A nanobody against a Planomonospora RelE/ParE family toxin

Our starting design is a 118-residue nanobody that sits with its CDR2 and CDR3 loops across the strands and adjoining loops of a type II toxin-antitoxin system RelE/ParE family toxin from Planomonospora.

The target, possibly one domain of the protein: MARYTVFLDHEAALAASAMPDRVLKEIVSVLGTLAEDPYPGSDMLDPEGPQTERLVVGESVVMTLVINESAHEINVLGVIWTG

The starting nanobody: QVQLQESGGGLVQAGGSLRLSCAASGTIRSIALMGWYRQAPGKERELVAGILRRSRTKYADSVKSRFTISRDNAKNTVYLQMNSLKPEDTAVYYCAAINRPNLNYLYWGQGTQVTVSS

Predicted complex (target, then binder):
């Protein structure tokens, strides 16, 4: 129901800030969707690990994130431009 | 730490098939993602197919139903079966991987050329 608050870890934010505008547009769009519900649009990072560690494989970007359910937050740990 | 080696590229006629392999070696702890990207001259590198642990797969729309990604976890090897190849599939195909614990780094192979003639 309520949107998740999205935070980027320091290294993720630095990486994103150096990317082309069109990749940044993809990141913003994907994070907007994840903020509504982070589970359908992502995959478990490790199927034997916690459900809250997620991987997002986009067209131009790969992102890794951790969901803090008690705080209703998404922490983006990594953003990797694949181009 | 991690080296990726692609193989299986080559020249093939349209409608034909190729099977690409990518073997990961080095200091491997846990491969969270392996996948294939491709880059044609003058174009940006694009996702072709990715496979996560326990066989969750993703495909670019342009290759769905024609390409199949699979993985042999015992060998840390990923395969790309490419069927019904088209001239627009011509590109250098790169293997990529995320090896835990470094989730902020994507390892790349050196690439293998695939050329599809009409």

Numbering is sequential along each chain, and target residues are labelled as such. The binder's L33, L47 and L106 cover a hydrophobic patch formed by target V57, V62 and I80, while R53, R56 and R100 pair with acidic target residues. Every structure and effect here is computed from a model of the interface, and none is measured. Each variant builds on the current lead, the best design so far.

1. We begin with I98→F in CDR3, where isoleucine only grazes target L55, V62 and I80. Against the starting design, predicted binding is stronger. Phenylalanine rests firmly against those same residues, probably filling hydrophobic space that isoleucine leaves open. This variant becomes the current lead.

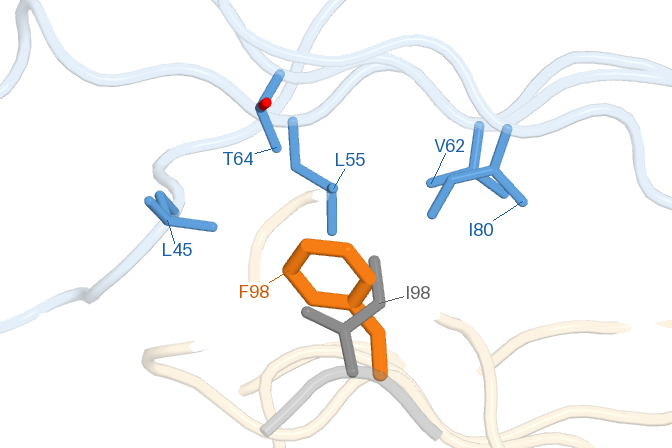
I98→F near target L55, V62 and I80, with the old side chain gray, the new one orange and target residues blue. Each close-up shows one of several predicted models, with close polar atoms joined by dashes; the text goes by what most predictions agree on, which may be fewer bonds.

2. Next come R54→S in CDR2, where arginine lies against target P47, and N102→P in CDR3, which makes no lasting contact. The pair seems favorable to predicted binding, and we keep both. Serine still meets target P47, and P101 settles against target T64 and L77. Proline may stiffen the loop, but we cannot separate the two mutations.

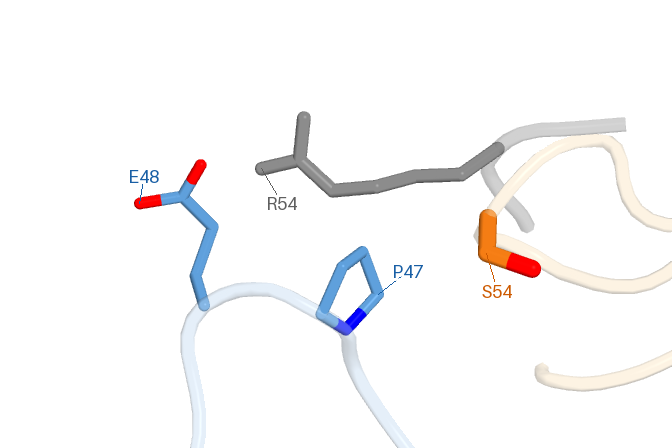
R54→S beside target P47 and E48.

3. Now we try S54→L, at the serine touching target P47. On its own, it appears to disfavor binding in the model. Leucine keeps that contact, but R53 and P101 loosen against the target, so a small polar residue may fit better. Serine stays.

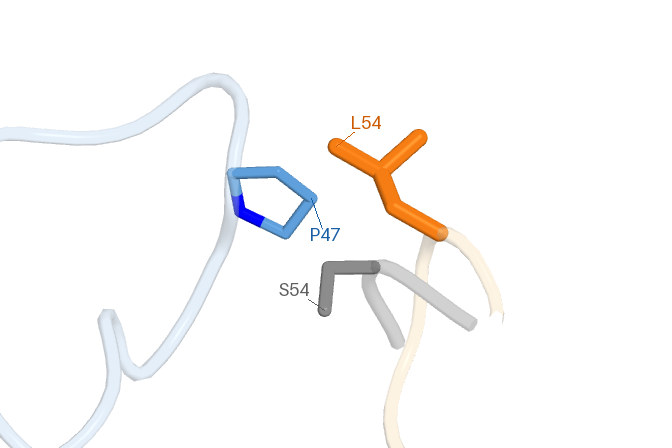
S54→L beside target P47.

4. R53→P replaces an arginine that touches target P47 and forms a salt bridge with target D46, while Y105→K changes a residue that brushes target I80. This binder is predicted to engage the target about as tightly as the current lead, which stands. Proline nestles among target D43, M44, L45, P47 and L55, perhaps offsetting the lost bridge. Lysine remains peripheral.

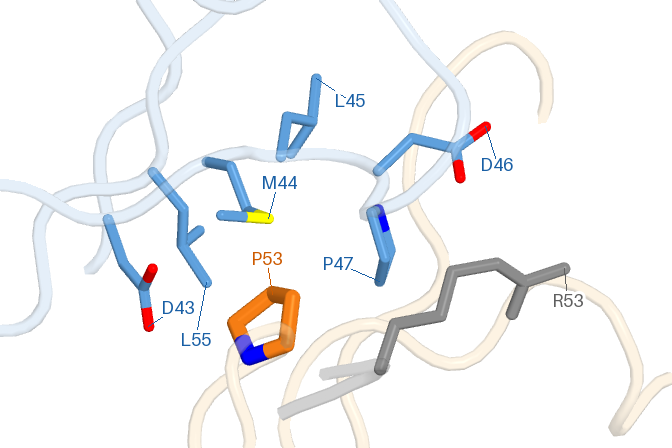
R53→P among target D43, M44, L45, D46, P47 and L55.

5. Here we combine R53→T, R100→H and L106→F. Both arginines pair with target D46, R100 also with target E53, and L106 covers target I80 and T82. Against the current lead, predicted binding is weaker. Phenylalanine additionally reaches target V62, but these salt bridges vanish, plausibly leaving the acidic patch without a partner. We keep none of them.

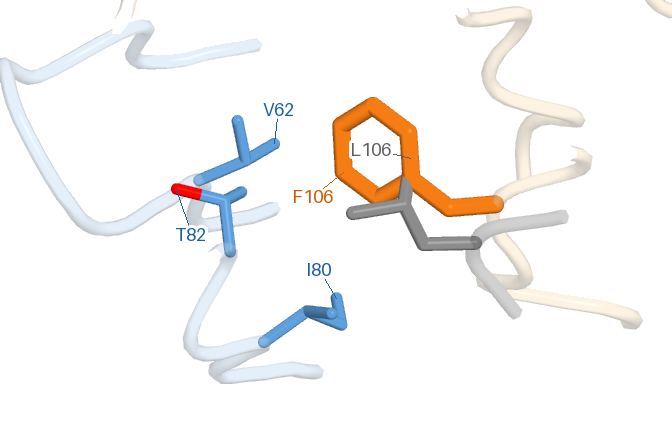
L106→F near target V62, I80 and T82.

6. The next set is L52→H, Y105→P and L106→I. L52 lies against target D43 and L55, Y105 skims target I80, and L106 covers target I80 and T82. The set seems strongly unfavorable to predicted binding and is dropped. Histidine hydrogen-bonds to the backbone of target M44 but leaves target L55, as does F98. Lost hydrophobic cover is one possible cause, and proline distorting CDR3 is another.

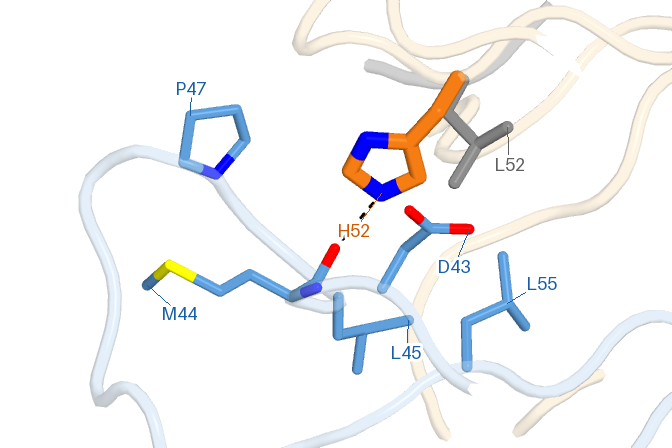
L52→H near target D43, M44, P47 and L55.

7. L33→P alters the CDR1 contact with target V57, and N104→Q alters hydrogen bonds to target T64 and the backbone of target L77. Together they appear to disfavor modelled binding heavily, so the lead stands. Proline touches target L55 instead of V57, and glutamine keeps only the bond to target T64. Proline may also disturb the backbone beside CDR2, whose contacts thin out.

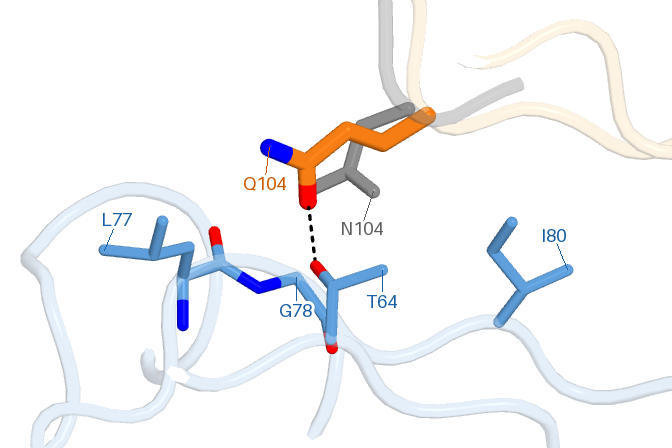
N104→Q near target T64, L77 and I80.

8. We turn to R53→W, again replacing the arginine on target D46 and P47. This binder is expected to engage the target less tightly than the current lead, and we set it aside. Tryptophan spreads along target M44 through P47 and adds a backbone hydrogen bond, but the salt bridge goes and S54 and P101 lose contacts. Its bulk may crowd the loops.

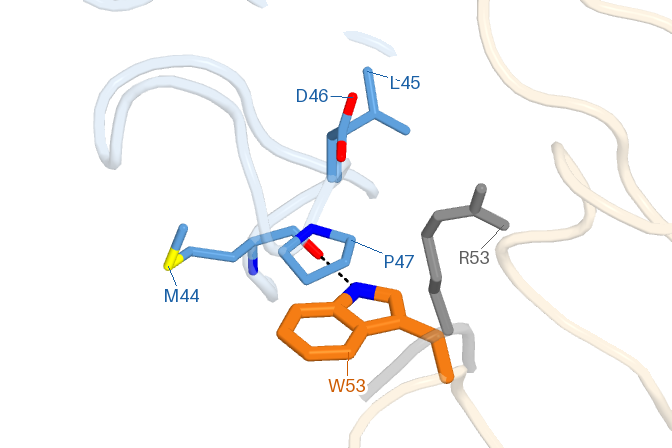
R53→W along target M44, L45, D46 and P47.

9. Now N104→Q, at the hydrogen bonds to target T64 and L77, is paired with L106→I, over target I80 and T82. Against the current lead, predicted binding is equivalent, so neither is kept. Glutamine preserves both bonds, and isoleucine still covers target I80. This tolerance points toward L33→P as the trouble in variant 7, and toward L52→H or Y105→P in variant 6.

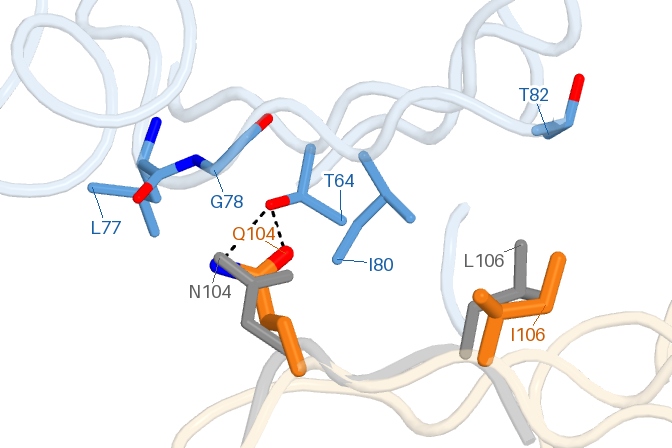
N104→Q and L106→I near target T64, L77, I80 and T82.

10. P101→Y changes the CDR3 proline resting on target T64 and L77. It seems inconsequential for predicted binding, and proline stays. Tyrosine finds no stable partner, and R100 loses its bridge to target D46. The contacts do not explain why these losses cost so little.

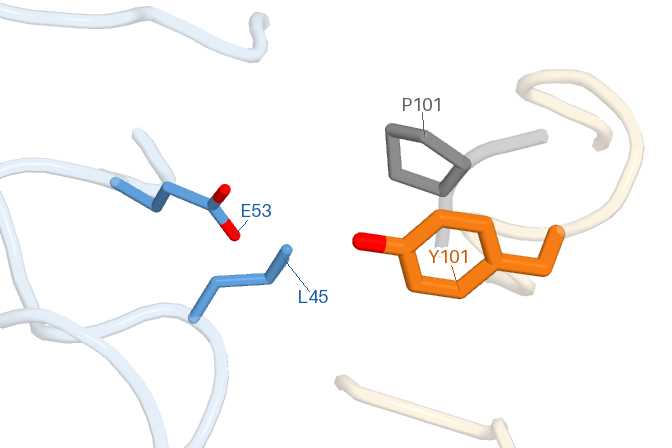
P101→Y near target L45 and E53, with the old binder laid onto the new pose.

11. L106→S shrinks the side chain over target I80 and T82. Alone, it appears binding-neutral in the model, and the lead is unchanged. Serine still touches target I80 while F98 picks up target T82, suggesting that a neighbor can compensate here.

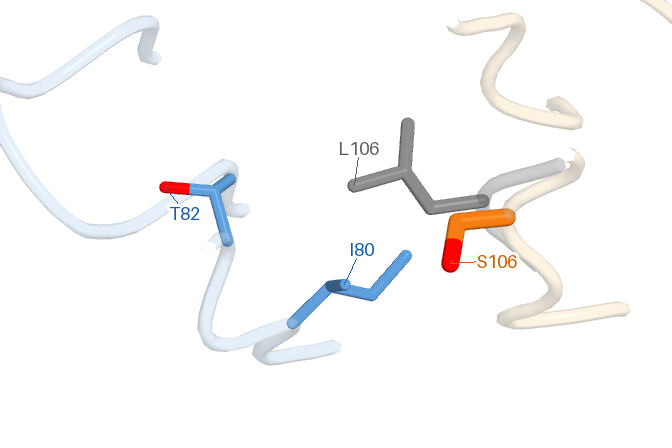
L106→S beside target I80 and T82.

12. Back in CDR2, L52→F replaces the leucine against target D43 and L55. This binder is predicted to engage the target more tightly than the current lead, and takes its place. The ring keeps both contacts and extends to target V57. Although R56 and K58 lose salt bridges to target D43, S54 now hydrogen-bonds to it. Broader hydrophobic cover probably accounts for the gain.

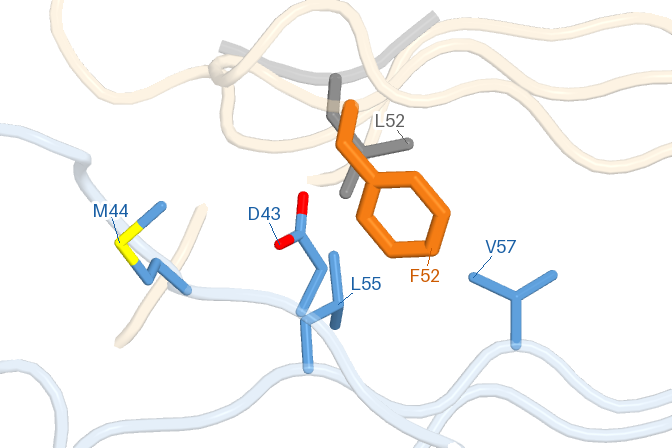
L52→F near target D43, L55 and V57.

13. We combine L33→F, at the contact with target V57, with S55→G and L103→I, where neither residue holds on to the target. Against the current lead, predicted binding is stronger, and we carry all three forward. F33 spans target L55 and V57, while G55 and I103 stay clear. The ring is the likeliest contributor, though it is never tested alone.

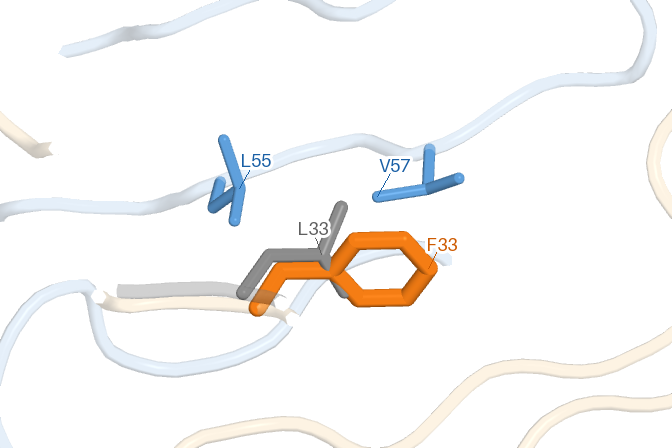
L33→F beside target L55 and V57.

14. F52→K replaces the ring on target D43, L55 and V57. It seems unfavorable to predicted binding, so phenylalanine stays. Lysine reaches the same residues, and R53 and R56 regain salt bridges, but a charged, flexible chain presumably covers a hydrophobic surface poorly.

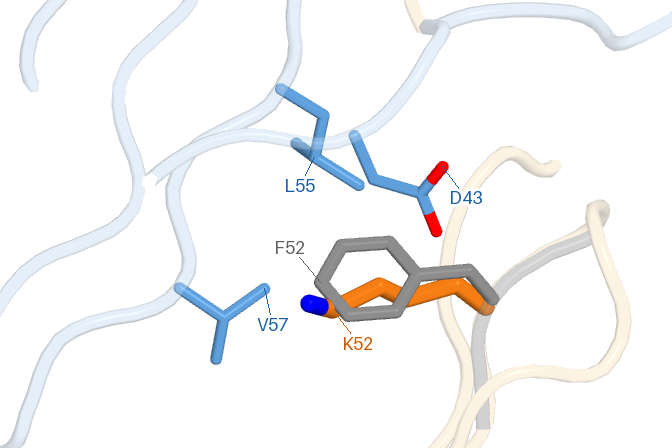
F52→K near target D43, L55 and V57.

15. F52→H changes that same ring, and S54→Y replaces the serine hydrogen-bonded to target D43. Together they appear to disfavor modelled binding sharply, and both are discarded. Each new residue hydrogen-bonds to target D43, but histidine abandons target L55 and V57. As in variant 6, polar bonds seem a poor substitute for that cover, although tyrosine's bulk may contribute.

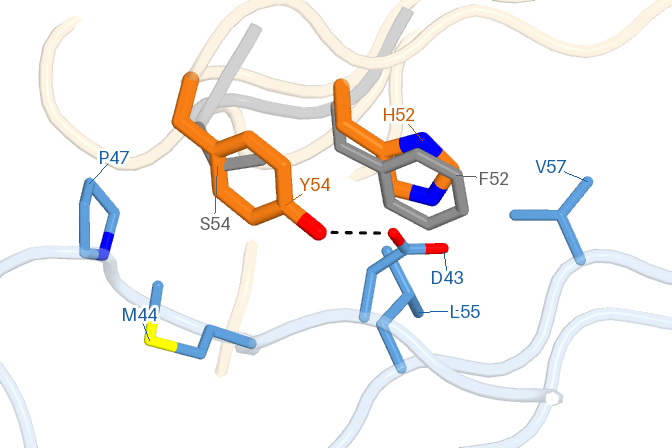
F52→H and S54→Y near target D43, P47, L55 and V57.

16. R29→S changes a CDR1 residue with no regular partner, and R53→A trims an arginine that now touches only target P47. This binder is expected to engage the target about as tightly as the current lead, which we retain. Alanine keeps the contact, so the long charged chain seems dispensable here.

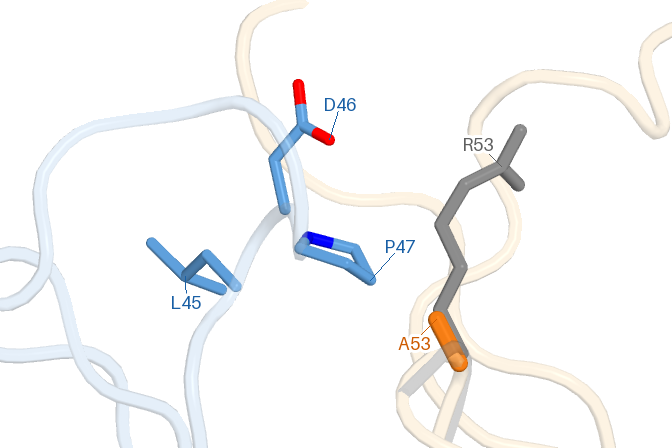
R53→A near target D46 and P47.

17. Next are S30→R, away from the contacts, R53→A, on target P47, and R56→N. R56 touches target D43 and hydrogen-bonds to the backbone of target P40 and S42, but sits near the like-charged target R54. Against the current lead, predicted binding is equivalent, so nothing carries forward. R30 stays clear, and alanine keeps its contact. Asparagine trades the backbone bonds for one to target D43 and removes the repulsion, perhaps an even exchange.

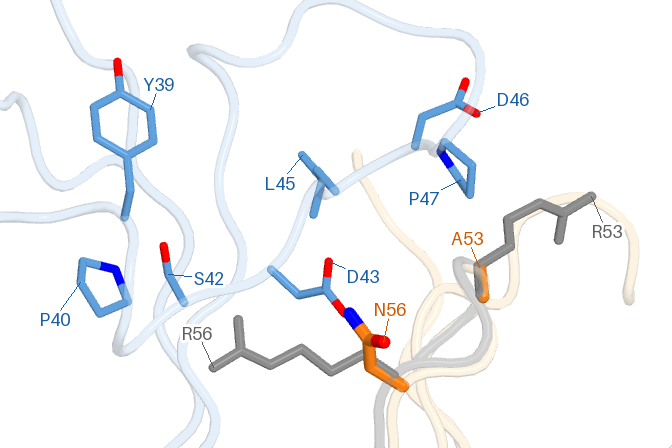
R56→N and R53→A near target P40, S42, D43 and P47.

18. Here we try R53→L, F98→I and N104→I. R53 meets target P47, F98 spans target L55, V62, T64 and I80, and N104 only skims target T64 and I80. The set seems unfavorable to predicted binding, and the lead stands. Leucine keeps its contact, and I104 takes over target T64 and I80 as I98 withdraws from them. Losing the ring is the likely cost, in line with variant 1.

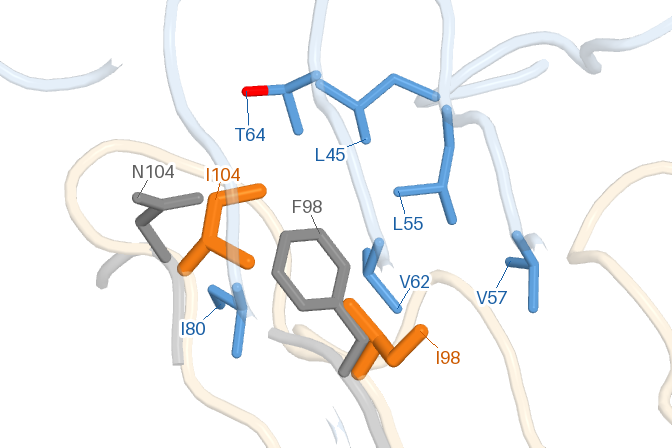
F98→I and N104→I near target L55, V62, T64 and I80.

19. I28→V changes a CDR1 residue off the interface, alongside R56→N at the contacts with target P40, S42 and D43. The pair appears binding-neutral in the model and is not kept. Valine stays clear, and asparagine again hydrogen-bonds to target D43, suggesting that either polar arrangement serves.

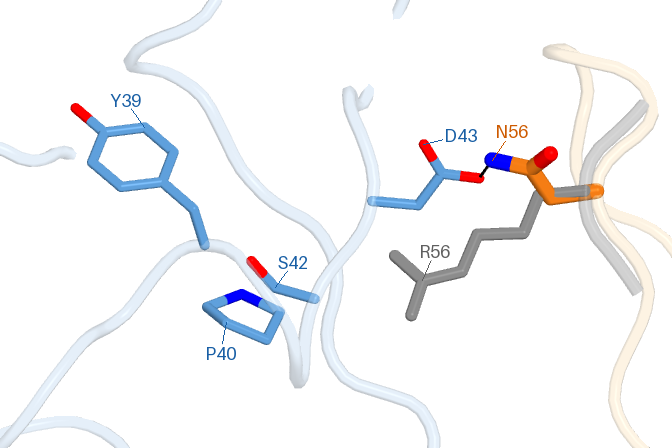
R56→N near target P40, S42 and D43.

Our best design is variant 13, carrying L33→F, L52→F, R54→S, S55→G, I98→F, N102→P and L103→I. Its interface is confidently modelled, and its predicted binding is far better than the starting design's.

Its sequence: QVQLQESGGGLVQAGGSLRLSCAASGTIRSIAFMGWYRQAPGKERELVAGIFRSGRTKYADSVKSRFTISRDNAKNTVYLQMNSLKPEDTAVYYCAAFNRPPINYLYWGQGTQVTVSS

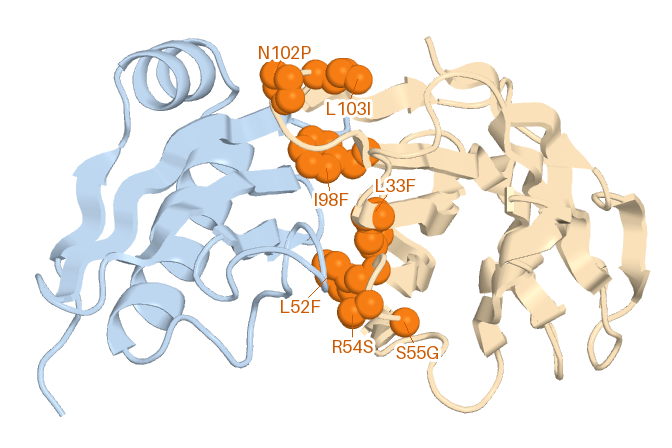
The whole final complex, with the target pale blue, the binder pale orange and side chains that differ from the start as orange spheres.

So what does this target want? The predictions favor broad hydrophobic cover of target L55, V57, V62 and I80. Phenylalanines at binder positions 52 and 98 have the clearest support, with a probable contribution from one at 33. Beside target D43 and P47, they favor a small polar residue at binder position 54, while 53 accepts alanine and 56 accepts arginine or asparagine. Binder positions 101 and 106 tolerate substitution. Keeping R100 near target D46 looks prudent, though its value is never isolated.

The predictions argue against lysine at binder position 52, tryptophan at 53 and leucine at 54. From combined mutations, and so less certainly, they also discourage histidine at 52 and proline at 33. In these models, extra salt bridges and hydrogen bonds do not make up for poorer cover of the hydrophobic patch.